Researcher: The target is a MORN repeat protein from Propionibacteriaceae: MTIKPDPENTYKYDAQGELHCDDGPAITNDEGYEAWYKHGLRHREDGPAIIDPYDGSQEWWFEGDLHREDGPAIEYEDGYKEWWLHGKQQPSPDTPRLSAEEQRYLEETITPIREDYQIGMEEQS

The starting binder is a nanobody: QVQLVETGGGLVQAGGSLRLSCATSGFKLWRYDAGWYRQAPGKERELVASITQGYRPTYADSVKGRFTISRDNAKNTISLEMNSLKPDDTAVYYCNIARPSGFGPDNWGQGTQVTVSS

Predicted structure:
């Protein structure tokens, strides 16, 4: 390994020089930062792959993609959250639910007018 | 305050070289992947090169073999060495850090103009 990024951090690499650690984070420091990598890709299955005490964030990654099935894939200590599956951002499940009357209005009035338009959820390219 | 300041642009003849530099402040650079982007008049901003937290570079096809991205986390800088410049490389060049959302793309600097004359 020929890279000397930062004297405050510990970096672990595979034989090919990619960030990697089989049984722990590949980047750590005295502040409690952790970055988990498998062969150059952010990856962890049993918890967040990024733990950053500086901004109070945690991030879940699977094989290089933001991904978490049972909660937000990005959380900050101030309560900001994002949901991601396979590298694609999902709607927040905390979006207020419509009342039965509001939903019926949308389905009976608005939806038929927009039937030829399908504006899907935003995708990452 | 998060800041990114691009320098090193200028006017150069085709076939020439420039080295761009991005000074960052207000955050710890080593925490992030980073990239260089460019925007020509009337076009959208496009990614030119990126470099991961682990120092792995990736390049747009149009610049492979000609451009080299690097980072120096101790100096909080990101650099782009541009060789064999072509008129099509004329654009305003910007650096930024890369995050899926939130912090990052909303903190664009002024950019640095690169103009490649024939």
């Amino acid at each position: 390994m020929t890279i000397k990024p930062d004297p405050e951090n510990t970096y672990k690499y595979d034989a090919q020089g990619e960030l990697h650690c089989d049984d722990g984070p590949a980047i750590t420091n005295d502040e409690g930062y952790e970055a988990w990598y498998k062969h150059g890709l952010r990856h962890r299955e049993d918890g967040p792959a990024i733990i950053d005490p500086y901004d109070g964030s945690q991030e879940w990654w699977f094989e290089g993609d933001l991904h978490r099935e049972d909660g937000p894939a990005i959380e900050y200590e101030d309560g900001y959250k994002e949901w991601w599956l396979h590298g694609k951002q999902q709607p927040s499940p905390d979006t207020p639910r419509l009342s039965a009357e509001e939903q019926r209005y949308l389905e009976e009035t608005i939806t038929p007018i927009r039937e030829d338009y399908q504006i899907g959820m935003e995708e990452q390219s | 305050q998060v800041q990114l300041v691009e320098t090193g642009g200028g006017l150069v003849q085709a076939g020439g070289s420039l080295r761009l530099s991005c000074a960052t402040s207000g955050f710890k650079l080593w925490r992030y992947d980073a990239g260089w982007y460019r925007q020509a008049p009337g076009k959208e901003r496009e990614l030119v090169a990126s470099i991961t937290q682990g120092y792995r570079p990736t390049y747009a096809d149009s610049v492979k073999g000609r451009f080299t991205i690097s980072r120096d986390n101790a100096k909080n800088t990101i650099s782009l060495e541009m060789n064999s410049l072509k008129p099509d490389d004329t654009a305003v060049y910007y650096c930024n850090i890369a995050r899926p959302s939130g912090f990052g793309p909303d903190n664009w600097g002024q950019g640095t103009q690169v103009t490649v004359s024939s």

How does it sit, numbering each chain sequentially rather than by antibody convention?

Modeller: In CDR1, W30 rests against target D6, N9 and Y33, while R31 and D33 form salt bridges. In CDR2, Q53 makes hydrogen bonds and Y55 lies against the target's N-terminal loop. CDR3 contributes P100 and S101. All structures and effects on binding here are computed, and none has been measured.

Researcher: What does D33N+G102D do to the binder?

Modeller: D33 forms a salt bridge with target R42, while G102 has no stable partner. The mutant is predicted to diminish binding sharply. N33 only grazes target Y37 and R42, D102 sits near the like-charged target E59, and the binder shifts, taking P100 off target W61 and L66. Lost attraction and added repulsion could both contribute.

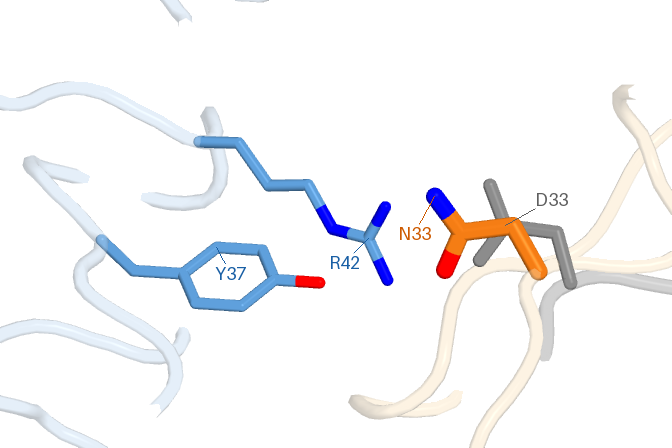
D33N beside target Y37 and R42, with the old side chain gray, the new one orange and target residues blue. These views use one predicted model apiece and draw its polar contacts as dashes; the description keeps to bonds found in a majority of the models.

Researcher: And D33P alone?

Modeller: This removes the same bridge to target R42. Predicted binding falls steeply, and the binder cannot be placed reliably. Proline lacks the charge and may also distort the loop.

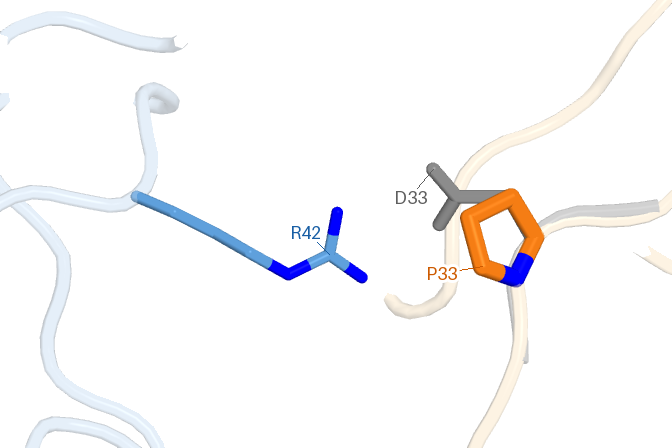
D33P laid onto the earlier design's pose, with target R42.

Researcher: What about K28S+Y55G?

Modeller: K28 has no lasting contact, and Y55 leans on target I3 and P5. The pair is predicted to boost binding and becomes the current lead. S28 stays uninvolved, while the G55 backbone hydrogen-bonds to target T2 in a shifted pose. Losing the ring may let the backbone approach, though neither mutation is tested alone.

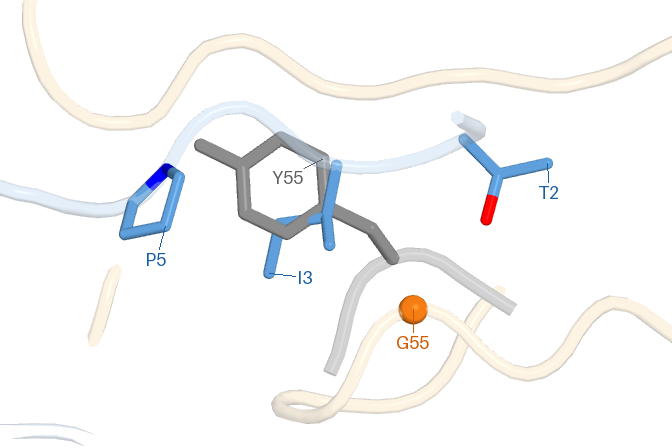
Y55G with target T2, I3 and P5.

Researcher: How does R31T+R56H fare on that lead?

Modeller: R31 bridges to target E31 and D52 and touches target Y54. R56 pairs with target E18, hydrogen-bonds to the target's H39 backbone and lies against its G40 and L41. Replacing both is predicted to diminish binding greatly. No dependable pose emerges, plausibly because two sets of salt bridges vanish together.

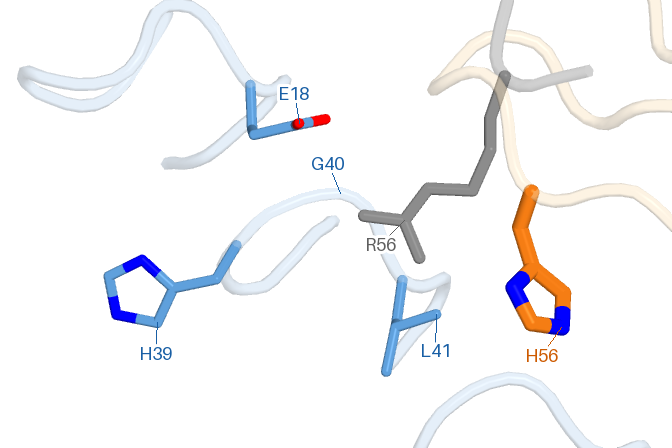
R56H with target E18, H39, G40 and L41.

Researcher: What happens with G54Y+F103I?

Modeller: G54 lightly brushes target I3, L19 and Y37, and F103 just reaches target E82. These mutations are predicted to diminish binding. The new tyrosine meets target L19 and Y37 and hydrogen-bonds to the target's G40 backbone, but the pose shifts and I103 finds no partner. The contacts do not readily explain the loss.

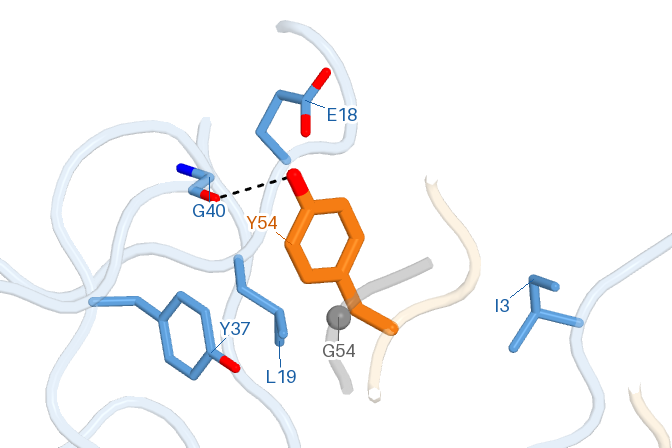
G54Y with target I3, E18, L19, Y37 and G40.

Researcher: And G55L+P100R?

Modeller: G55 has its backbone bond to target T2, and P100 sits against target W61 and L66. Predicted binding is diminished. The binder shifts, and neither new residue holds a contact. Arginine probably suits that hydrophobic patch poorly, and leucine may restore unwanted bulk at 55.

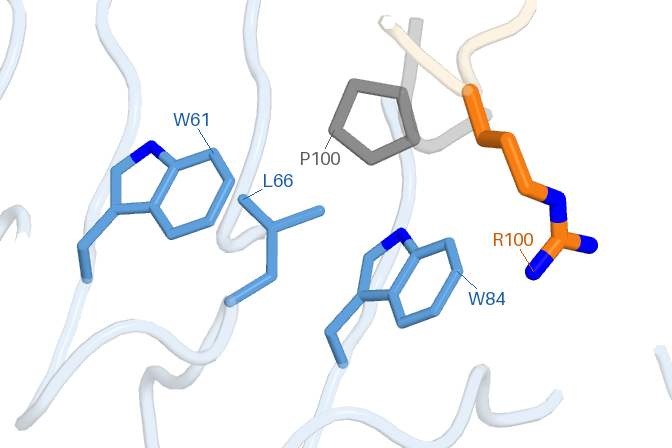
P100R with target W61, L66 and W84.

Researcher: What does D33S+R56K give?

Modeller: D33 pairs with target R42, and R56 with target E18, besides contacting the target's H39 to L41 stretch. The mutant is predicted to diminish binding severely and has no trustworthy pose. Lysine keeps its position's charge whereas serine does not, so D33S is the likelier cause, though R56K may contribute.

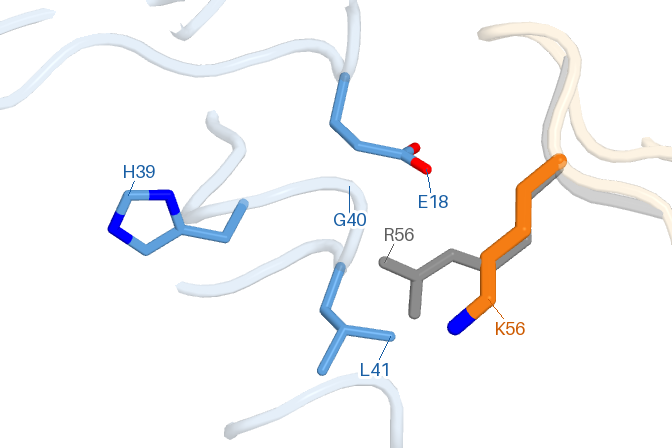
R56K laid onto the earlier design's pose, with target E18, H39, G40 and L41.

Researcher: How about D33T?

Modeller: Threonine replaces the carboxylate facing target R42. Modelled binding drops heavily, leaving the placement uncertain. A hydroxyl apparently cannot stand in for a negative charge opposite that arginine.

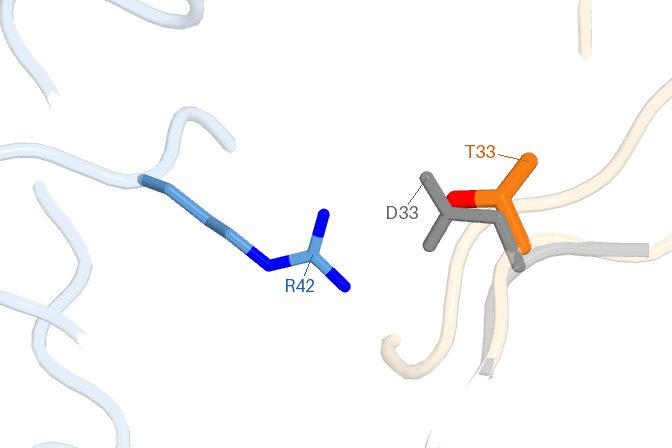
D33T laid onto the earlier design's pose, with target R42.

Researcher: What about Q53L+F103I?

Modeller: Q53 rests on target I27 and hydrogen-bonds to target Y33, Y37 and R42, while F103 skims target E82. Together the mutations are predicted to diminish binding drastically, with no reliable pose. Leucine's side chain cannot make those hydrogen bonds, a likely reason, although F103I is not tested separately.

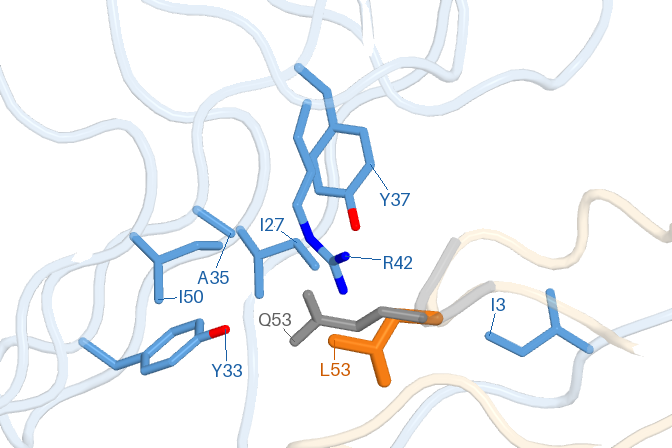
Q53L laid onto the earlier design's pose, with target residues including I27, Y33, Y37 and R42.

Researcher: And G54F+S101R?

Modeller: G54 sits loosely by target I3, L19 and Y37, and S101 hydrogen-bonds to target E82. Binding is predicted to diminish greatly. The nanobody adopts a different pose, with F54 on target L19 and R101 against target Y76 and Y80, bridging to target D78. Either larger side chain may be incompatible with the earlier fit, so new contacts need not mean a gain.

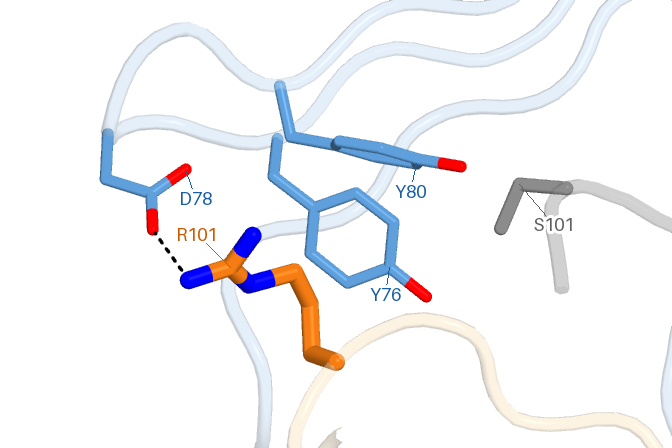
S101R with target Y76, D78 and Y80, the old binder laid onto the new pose.

Researcher: What comes of R31T+R56Y?

Modeller: R31 engages target E31, D52 and Y54, and R56 engages target E18 and H39 to L41. The prediction is for much diminished binding. In a shifted pose, T31 touches target Y33 and Y56 has no steady partner. Losing both positive charges opposite acidic residues is again the probable cause.

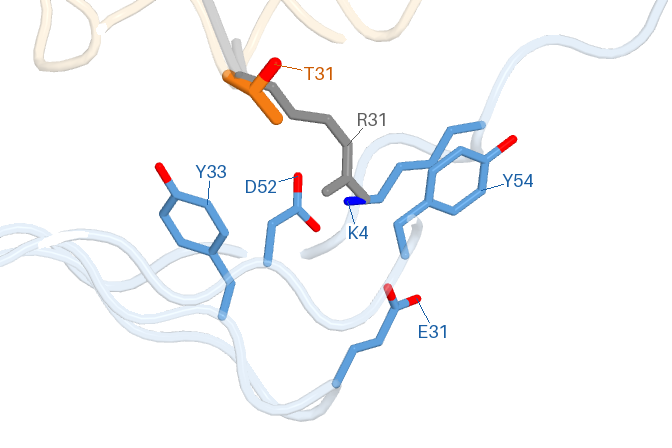
R31T with target K4, E31, Y33, D52 and Y54.

Researcher: And R56E by itself?

Modeller: This reverses the charge paired with target E18, and it is predicted to diminish binding sharply. The binder shifts and E56 keeps no contact, suggesting repulsion between the two glutamates.

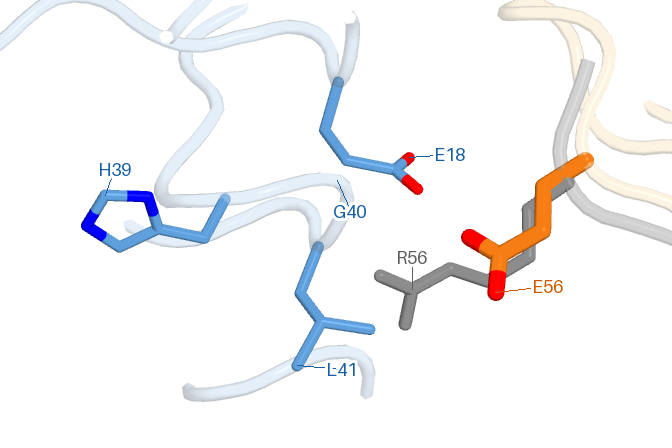
R56E with target E18, H39, G40 and L41.

Researcher: What does F103R do?

Modeller: F103 makes only glancing contact with target E82. Arginine here is predicted to boost binding, so it joins K28S+Y55G in the current lead. R103 lies against target Y76 and Y80 and forms a salt bridge with target D78. As the pose adjusts, binder N73 meets target P5 and the G102 backbone bonds to target E82. Arginine's flat, charged tip seems well matched to aromatic rings beside an acid.

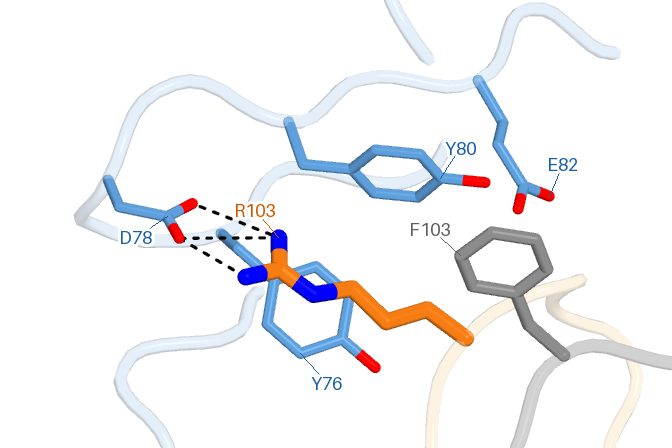
F103R with target Y76, D78, Y80 and E82.

Researcher: How does R56Y behave on this lead?

Modeller: R56 still bridges to target E18. Predicted binding is essentially unchanged, and the lead keeps arginine. Y56 hardly reaches target E18, and binder W30 and P100 lose a hydrogen bond to target D6 and contact with target W61, respectively. However, binder R99 gains a salt bridge to target E59 and a hydrogen bond to target Y76, while P100 meets target W84. These gains may offset the losses.

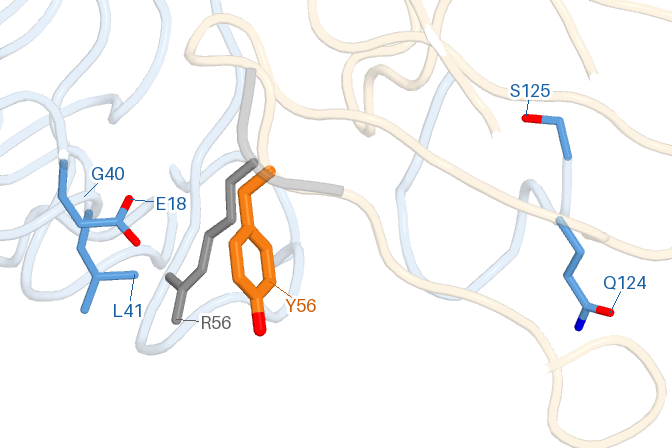
R56Y with target E18, G40, L41, Q124 and S125.

Researcher: And R31K?

Modeller: R31 bridges to target E31 and D52 and leans on target Y54. The swap leaves predicted binding about level and is not carried forward. K31 retains the bridge to target D52, though W30 loses its hydrogen bond to target D6. A positive charge reaching that D52 may be enough.

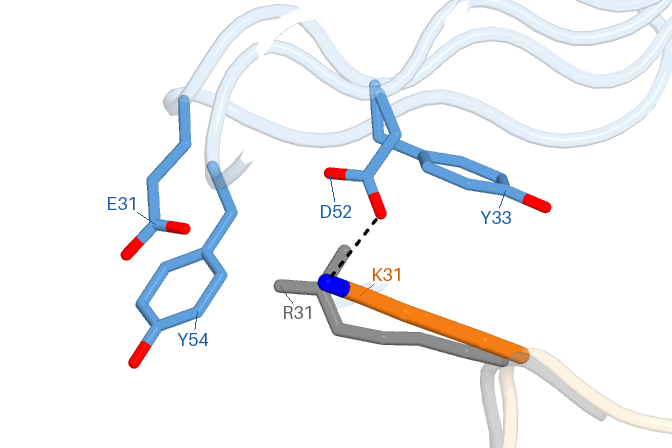
R31K with target E31, Y33, D52 and Y54.

Researcher: What about G102R+G104Y?

Modeller: G102 bonds through its backbone to target E82, and G104 has no regular partner. This mutant is predicted to boost binding and becomes the current lead. R102 keeps the backbone bond and lies along target E82, W84 and R114, despite sharing the latter's charge. Y104 only brushes target Y76. The pose shifts, settling R56 against target E18 and P100 against target E59, and bonding the R103 backbone to target E82, while W30 loses its bond to target D6. Broader packing may outweigh the repulsion, but neither mutation can be credited alone.

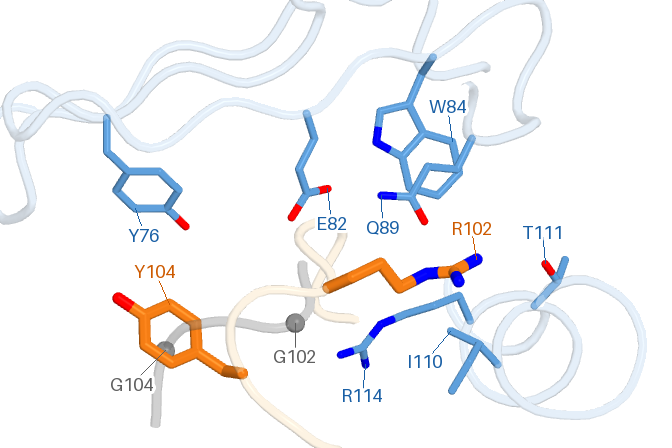
G102R+G104Y with target residues including Y76, E82, W84 and R114.

Researcher: Which design is best overall?

Modeller: The one carrying K28S+Y55G+G102R+F103R+G104Y: QVQLVETGGGLVQAGGSLRLSCATSGFSLWRYDAGWYRQAPGKERELVASITQGGRPTYADSVKGRFTISRDNAKNTISLEMNSLKPDDTAVYYCNIARPSRRYPDNWGQGTQVTVSS

These mutations are predicted to boost binding greatly over the start, and the interface is modelled with confidence. The framework takes part too, with R71 and N73 making backbone hydrogen bonds to the target's N-terminal loop.

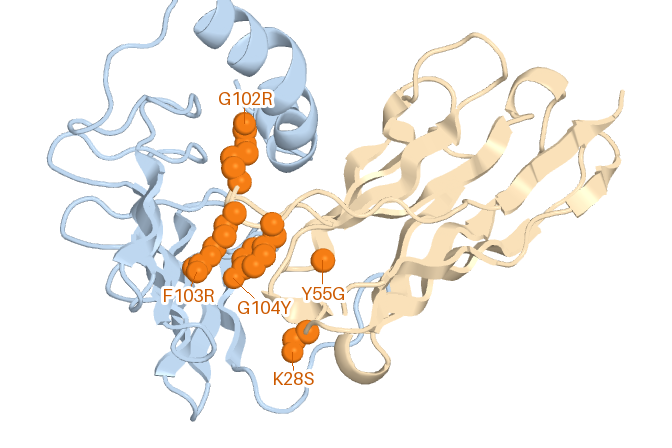
The final complex, target pale blue and binder pale orange, with side chains that differ from the start as orange spheres.

Researcher: So what does this target want from a binder?

Modeller: The predictions favor aspartate at binder position 33, facing target R42, and a positive side chain at 31, facing target D52. They also favor arginine at 103 against target Y76, D78 and Y80. On evidence from paired mutations, they prefer a hydrogen-bonding glutamine at 53, glycines at 54 and 55, proline at 100 against target W61, a small polar serine at 101 for target E82, and R102 together with Y104. Position 56 accepts arginine or, at least alongside R103, tyrosine. They argue against uncharged residues at 33, an acid at 56 and perhaps at 102, bulk at 54 or 55, and removing the positive charges at 31 and 56 together.